Editing a minibinder against a HicB family antitoxin

The starting design is an 89-residue minibinder that lays one strand alongside a strand of its target, with helices making contact around it. The target is a type II toxin-antitoxin system HicB family antitoxin from Cytophagales, possibly just one domain of it.

Target: MRPTLKASGNIQSGGNQANFENIPIFVLQEGNAIIYYSPVFDLSGYGNTENEARESLKVAIEEFFRYTMNKKTLEAELSRLGWTKLKRKKKFVQLAMTDMIKNHAYLSEIINEYDFRKQTMPVAIPA

Starting design: SEEEREALREILREAGLSEEEIEELLSRASEVYGLPVPAVSKDVLLKLLDAGVVVGVVKREDFRIVILDPKGEISEEVFEIIKEAVRRR

Structure prediction before any mutation:
């Protein structure tokens, strides 16, 4: 069975907890550095090993959520990044790649210029 | 395997490729960890990414080689093996 789900997630506990799934990750190399990039957050992680780069990206994502949660701007920032809230399910979903590439110059650069692998990962932000 | 090929056909149809395009792409298929697909347009690549079947892309001078896997993910070690095999073709 193939994975076909777009990136999605929920915000809970009065805006202090988040769980997101199927977050797209592009893995590429620039010089000696490994880069993990997630277009749905427009954030990158860097490292000399794959584990370092993955953890770097996870930290960047966690900092994004903590900062925007503290400022009470998380939903506005997700909207700016292209996330849509499905009112009935209280769930956020992302645009298709064909739409995301128009708003993310680095994604366009990666697709046009780099060798890359493609992965997904979950993101969990505990309250 | 033949099950993986049929799954890829269905995924490629859902991504918007014609039967002729699908057969041409599959004619060069690797059975182990995906299909190298030369000369894929940017629009088709984006549809394949949305379908969750792209595990890697190797850029060549004039075209892209897109590596497809219905499981949707490969390790760094396997990717390097596939990338080397693709460069020898």
């Amino acid at each position: 069975m193939r994975p076909t789900l777009k990136a999605s997630g929920n915000i809970q506990s009065g805006g202090n907890q988040a769980n997101f799934e199927n977050i797209p990750i592009f893995v590429l190399q620039e010089g000696n550095a490994i880069i993990y990039y997630s277009p749905v957050f427009d954030l990158s992680g860097y490292g000399n090993t794959e584990n370092e780069a993955r953890e770097s990206l996870k930290v960047a994502i966690e900092e994004f959520f903590r900062y925007t949660m503290n400022k009470k701007t998380l939903e506005a920032e997700l909207s700016r990044l292209g996330w849509t809230k499905l009112k009935r399910k209280k769930k956020f979903v992302q645009l298709a790649m064909t739409d995301m590439i128009k708003n993310h110059a680095y994604l366009s650069e990666i697709i046009n210029e780099y060798d890359f692998r493609k992965q997904t990962m979950p993101v969990a932000i505990p309250a | 395997s033949e099950e993986e090929r049929e799954a890829l056909r269905e995924i490629l149809r859902e991504a918007g490729l014609s039967e002729e395009e699908i057969e041409e792409l599959l004619s060069r298929a690797s059975e182990v960890y995906g299909l190298p697909v030369p000369a894929v347009s940017k629009d088709v690549l984006l549809k394949l990414l949305d379908a969750g079947v792209v595990v890697g892309v190797v850029k060549r001078e004039d075209f892209r080689i897109v590596i497809l896997d219905p499981k949707g993910e490969i390790s760094e070690e396997v990717f390097e093996i596939i990338k080397e095999a693709v460069r020898r073709r």

Binder Val55 and Val57 form backbone hydrogen bonds with target Lys118 and Phe116. The binder's third helix presents Leu46, Leu49 and Asp50 to a largely nonpolar surface around target Met97, while its first helix reaches target Arg2. All structures here, and all gains or losses in binding, are computational estimates rather than measurements.

Every edit is in the binder. Each mutant is built from, and compared with, the parent sequence, meaning the best design so far.

Problem: Leu49 rests against target Phe26 and Lys118, Gly52 has no steady contact, and Glu76 lies against the like-charged target Glu50. Would L49K, G52L and E76L disrupt binding?

Solution: Yes, binding is predicted to be severely disrupted, and the complex cannot be modelled reliably. A charge in place of nonpolar Leu49 may outweigh any relief of repulsion at position 76.

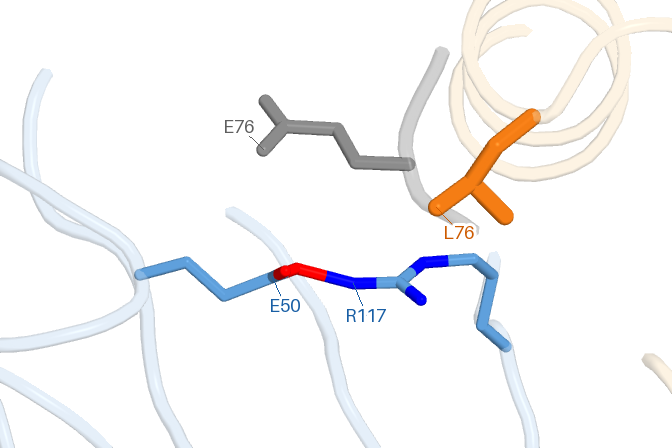
E76L, overlaid on the parent's pose near target Glu50 and Arg117, with the old side chain gray, the new one orange and target residues blue. These views use one predicted model apiece and draw its polar contacts as dashes; the text counts only contacts that most of the models share.

Problem: Ile11 touches target Arg2, and Pro70 grazes Arg2 and Pro3. Asp50 lies against target Ala96 and Met97, hydrogen bonding to the Met97 backbone. True or false: the I11V, D50A, P70G mutant and its parent bind about equally?

Solution: False; predicted binding is far worse, with no dependable placement. Alanine has no side-chain oxygen to accept that hydrogen bond, which may contribute.

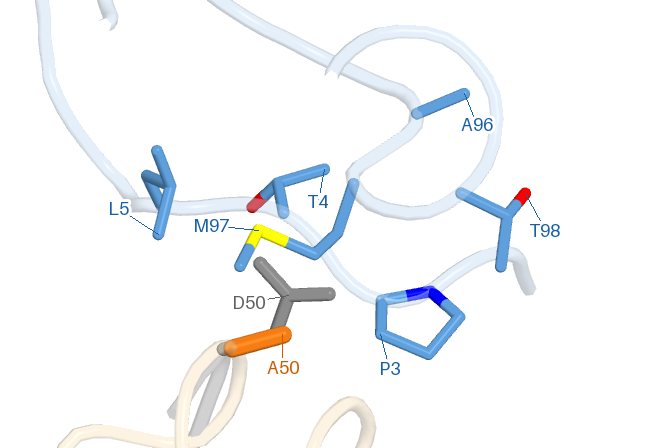
D50A with target Ala96, Met97 and Thr98.

Problem: Leu49 meets target Phe26 and Lys118, Pro70 skims the target's N-terminus, and Phe79 leans on target Phe116 and Arg117. Is binding lost with L49E, P70F and F79D?

Solution: Yes, predicted binding declines steeply and the docking becomes uncertain. Carboxylates are costly to shield from water, so they probably suit neither of these sites beside aromatic rings.

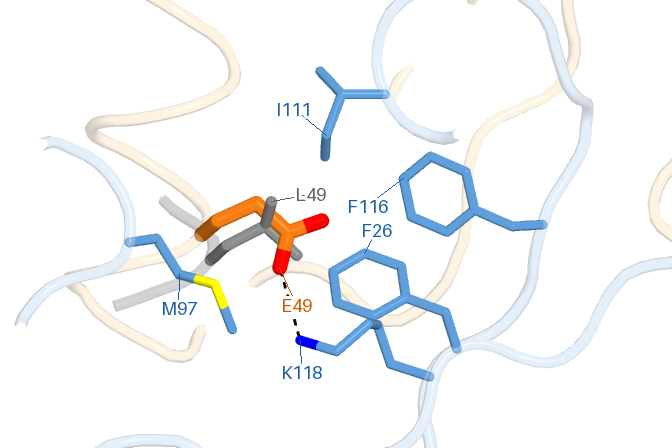
L49E among target Phe26, Met97, Ile111, Phe116 and Lys118.

Problem: Leu46 covers target Met97, Thr98 and Ile101, Leu49 adjoins target Phe26, and Glu76 faces target Glu50. Should L46A, L49A and E76R go into the affinity-maturation round?

Solution: No; they are predicted to undermine binding badly, leaving no trustworthy arrangement. Arginine could complement target Glu50, but trimming both leucines probably removes too much nonpolar surface.

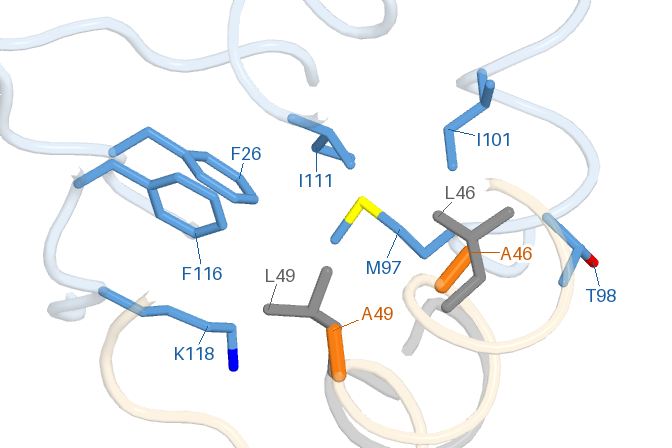
L46A and L49A with target Phe26, Met97, Thr98 and Ile101.

Problem: Leu45 brushes target Ile111, Leu49 contacts target Phe26, and Phe79 contacts target Phe116 and Arg117. Predict the consequence of L45A, L49F and F79M for target engagement.

Solution: Probably much weaker engagement, with no credible complex predicted. All the replacements are nonpolar, which suggests that size and shape matter too.

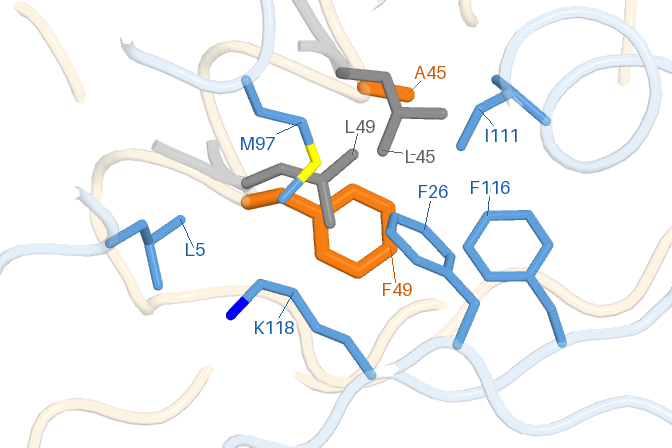
L49F and L45A near target Phe26, Met97, Ile111 and Phe116.

Problem: Val55 pairs its backbone with target Lys118, which Gly72 only grazes. Would V55E and G72W disrupt binding?

Solution: Yes, a large loss is predicted, and the binder's position is unresolved. Glutamate favors strands less than valine does, and tryptophan may crowd the loop; either could be responsible.

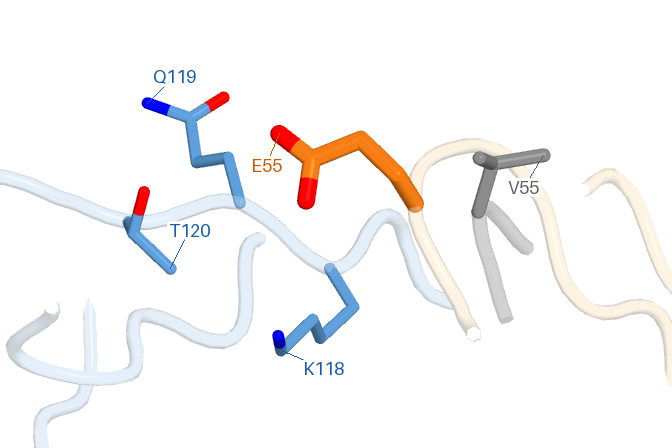
V55E beside target Lys118, Gln119 and Thr120.

Problem: Leu49 sits by target Phe26, Val57 pairs with and rests against target Phe116, and Phe79 also touches Phe116. True or false: the L49P, V57Q, F79Y mutant binds about as well as the parent sequence?

Solution: False; it is predicted to bind far worse, with no reliable fit. Proline may distort the helix, while the other edits bring polar groups toward an aromatic ring.

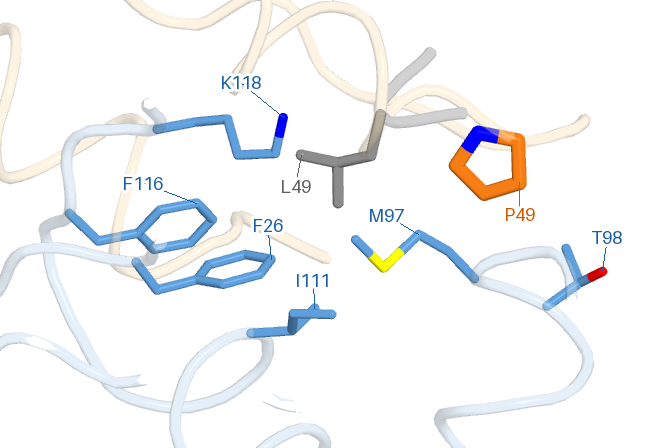
L49P, overlaid on the parent's pose, near target Phe26, Met97 and Phe116.

Problem: Glu14 forms a salt bridge with target Arg2, Gly72 skims target Lys118, and Phe79 lies against target Phe116 and Arg117. Is binding lost with E14Y, G72L and F79M?

Solution: Yes, predicted binding declines. None of the new residues holds a steady contact. Binder Ile11, Arg64 and Glu73 also lose interactions with target Arg2, Asn112 and Gln119, respectively. Losing the salt bridge and the phenyl ring plausibly loosens the interface.

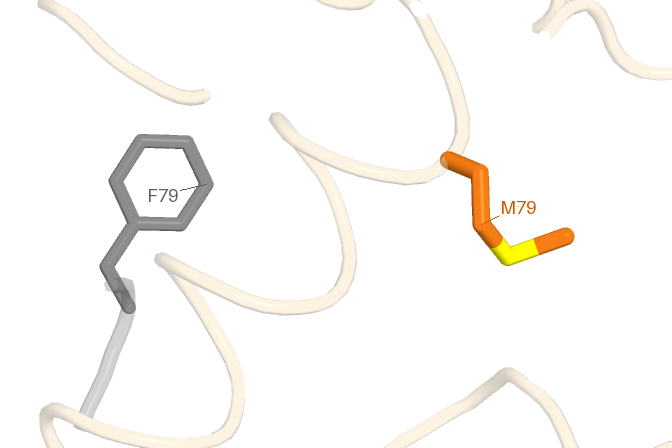
F79M, with the old binder overlaid on the new pose and no target residue near enough to draw.

Problem: Ile11 touches target Arg2, Asp50 bonds to the target's Met97 backbone, and Glu76 neighbors target Glu50. Should I11K, D50G and E76D go into affinity maturation?

Solution: No; binding is expected to suffer greatly, and the docking is unreliable. Lysine may repel Arg2, while glycine gives up the side-chain hydrogen bond and may weaken the helix.

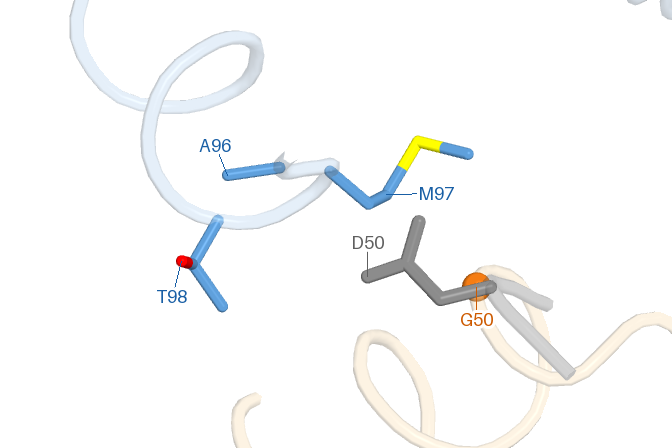
D50G with target Ala96, Met97 and Thr98.

Problem: Val54 has only glancing contact with target Lys118, while Phe79 rests on target Phe116 and Arg117. Predict the consequence of V54E and F79K.

Solution: Probably weaker engagement, with the predicted placement in doubt. Lysine exchanges a ring for a positive charge beside Arg117, a plausible cause, though its effect is not isolated.

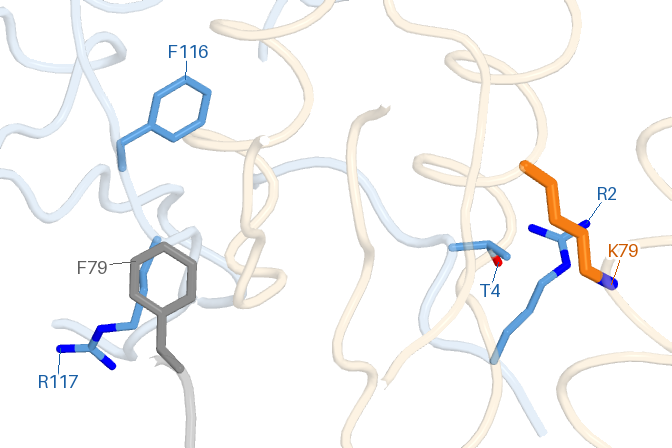
F79K, overlaid on the parent's pose, near target Phe116 and Arg117.

Problem: Ile22 and Leu25, in the binder's second helix, and Phe63, in a loop, have no steady target contact. Would I22V, L25I and F63H disrupt binding?

Solution: No, they enhance predicted binding, and this mutant becomes the parent sequence. The new residues also lack steady contacts. Elsewhere, binder Lys42, Leu46 and Glu76 gain contact with target Asn112, Ile111 and Arg117, respectively, while Lys59, Arg64 and Glu73 shed some interactions. The effect is presumably indirect, perhaps through the binder's own packing.

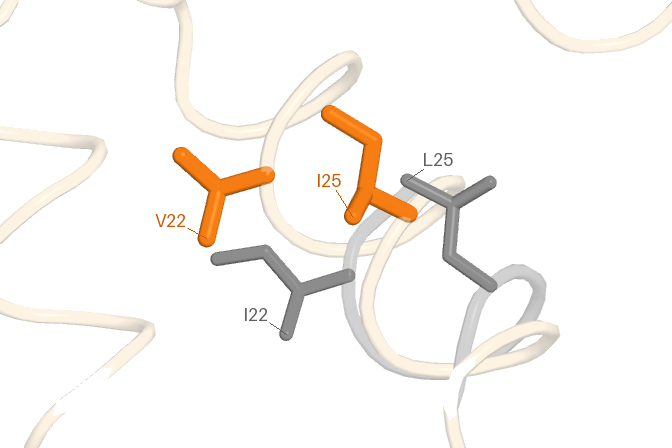
I22V and L25I, with no target residue near enough to draw.

Problem: Leu46 now touches target Met97, Thr98, Ile101 and Ile111. Gly56 grazes the target strand from Phe116 to Lys118, and Lys71 grazes target Arg2. True or false: the L46I, G56K, K71P mutant and its parent bind about equally?

Solution: False; the mutant is predicted to bind worse. Ile46 no longer reaches Ile111, Pro71 meets Arg2, and Lys56 lies against target Arg117, which loses its salt bridge to binder Glu76. Binder Asp50 gains a salt bridge with target Lys6, but crowding beside Arg117 may cost more.

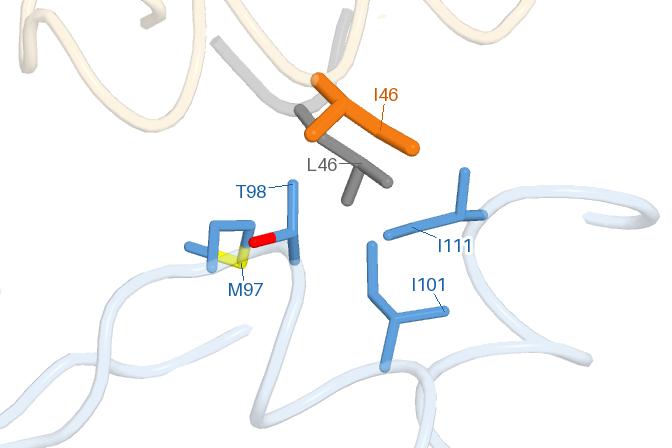
L46I with target Met97, Thr98, Ile101 and Ile111.

Problem: Asp50 now bonds to the backbone of both target Met97 and Thr98. Val53 has no steady contact, and Lys71 brushes target Arg2. Is binding lost with D50N, V53Y and K71Y?

Solution: Yes, predicted binding declines. Asn50 keeps the bond to Met97 but not Thr98. Tyr53 reaches Arg2, Tyr71 makes no steady contact, and binder Lys42 and Leu46 let go of target Asn112 and Ile111. A neutral amide may hold these backbone NH groups less well than a carboxylate.

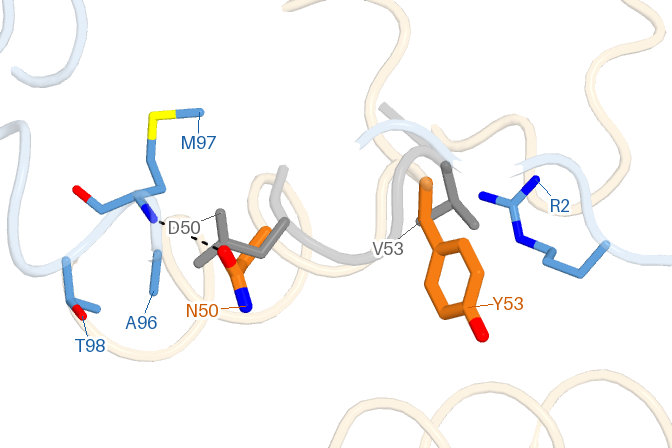
D50N and V53Y with target Arg2, Ala96, Met97 and Thr98.

Problem: Asp50 holds the target backbone at Met97 and Thr98, Gly56 skims the target strand, and Glu76 forms salt bridges with target Arg54 and Arg117. Should D50E, G56L and E76A go into affinity maturation?

Solution: No; predicted binding falls sharply, with no convincing complex. Alanine cannot form those salt bridges, leucine may crowd the strand, and glutamate may be too long for aspartate's site.

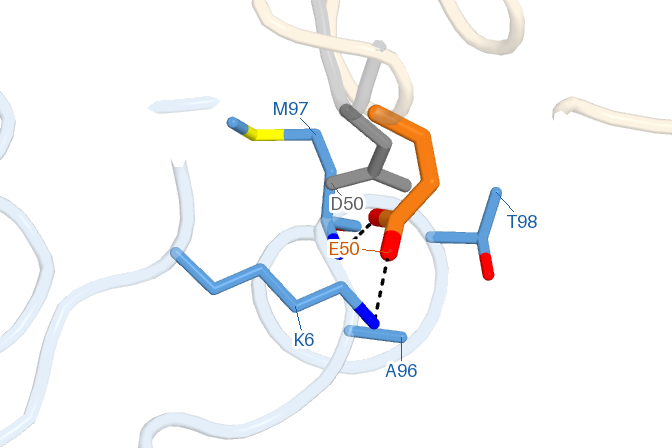
D50E with target Lys6, Ala96, Met97 and Thr98.

Problem: Leu46 contacts target Met97, Thr98, Ile101 and Ile111, Val54 brushes target Lys118, and Val86 has no steady contact. Predict the consequence of L46I, V54E and V86L.

Solution: Probably stronger engagement, and this prediction makes the mutant the new parent sequence. The binder shifts. Ile46 keeps Met97 and Ile101, Glu54 meets target Gln119, and Leu86 makes no steady contact. Binder Lys42 leaves target Asn112, but Leu49 gains target Met97, Ile111 and Phe116, which may explain the improvement. L46I and V54E each appeared in a weaker mutant, so their companions seem to matter.

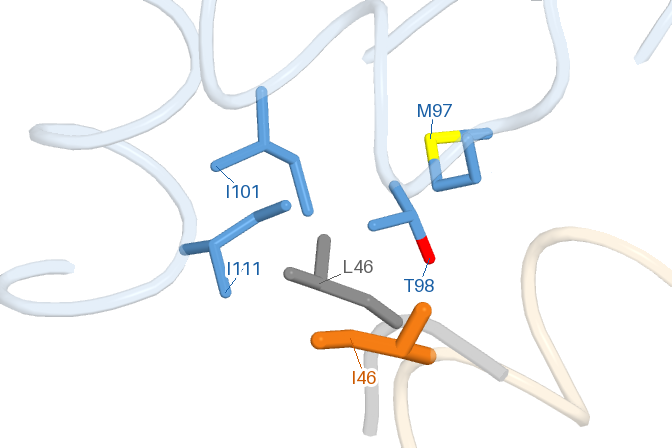
L46I beside target Met97, Thr98, Ile101 and Ile111.

Problem: Ile74 hydrogen bonds through its backbone to target Arg117, and Arg87 grazes target Asp115. Would I74F and R87Q disrupt binding?

Solution: No, they enhance predicted binding, and both join the parent sequence. Phe74 keeps the backbone bond, Gln87 has no steady contact, and binder Glu54 gains a hydrogen bond to target Thr120. The edited residues' own contacts do not explain the gain.

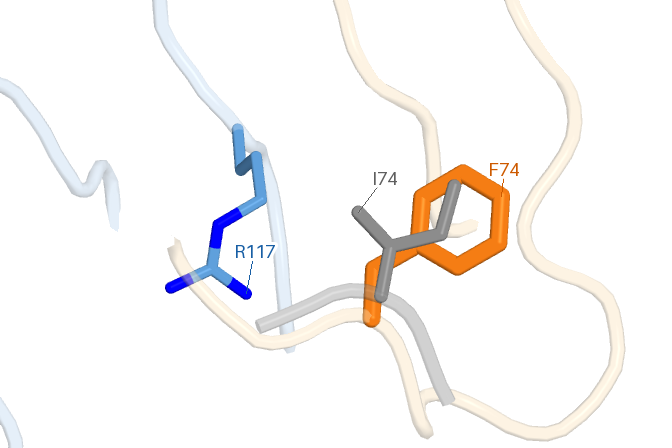
I74F beside target Arg117.

Problem: Gly56 skims target Phe116 and Arg117, while Phe79 rests against both and against target Asp115. True or false: the G56L, F79Y mutant and its parent bind about equally?

Solution: False; predicted binding is far worse. Leu56 still only skims the strand, and Tyr79 has no steady contact. Binder Glu54 and Arg64 lose hydrogen bonds to target Thr120 and Asn112. Added bulk at either position may disturb the fit along the strand.

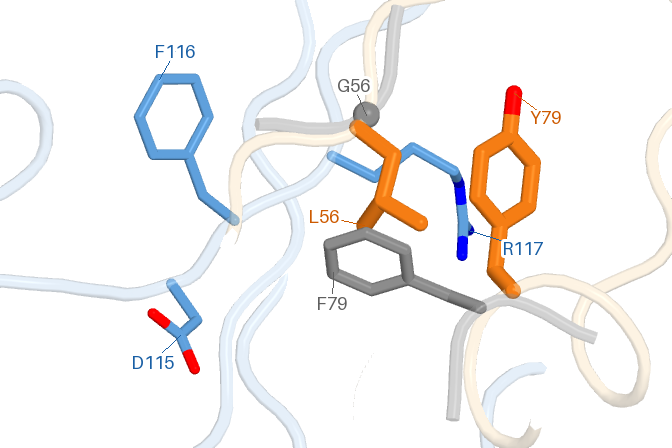
F79Y and G56L with target Asp115, Phe116 and Arg117.

The best design overall carries I22V, L25I, L46I, V54E, F63H, I74F, V86L and R87Q. It is predicted to bind far better than the starting design, through a confidently modelled interface.

Final design: SEEEREALREILREAGLSEEEVEEILSRASEVYGLPVPAVSKDVLIKLLDAGVEVGVVKREDHRIVILDPKGEFSEEVFEIIKEALQRR

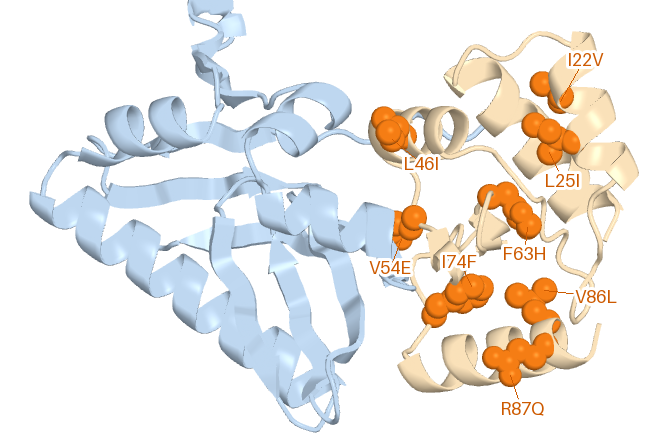
The final complex, with the target pale blue, the binder pale orange and side chains that differ from the start as orange spheres.

Because edits always came in groups, lessons about single positions remain inferences. The predictions favor a binder strand paired with target Phe116 to Lys118, with valines at 55 and 57 and glycine between them. They favor leucine at 49, amid target Phe26, Met97, Ile111 and Phe116, a branched nonpolar residue at 46 against target Ile101, and phenylalanine at 79 against target Asp115 to Arg117.

Among polar positions, they favor a short carboxylate at 50, which bonds to the target's Met97 backbone and pairs with target Lys6. They also favor glutamate at 76, which pairs with target Arg117 despite the nearby target Glu50. In the final model, binder Glu54 bonds to target Thr120, and binder Lys83 pairs with target Asp115.

The predictions argue against charge or altered shape at 49 and 79, bulk at 56, and replacing Asp50 or Glu76, even conservatively. Every improved mutant leaves these residues intact and edits at least one position with little or no target contact.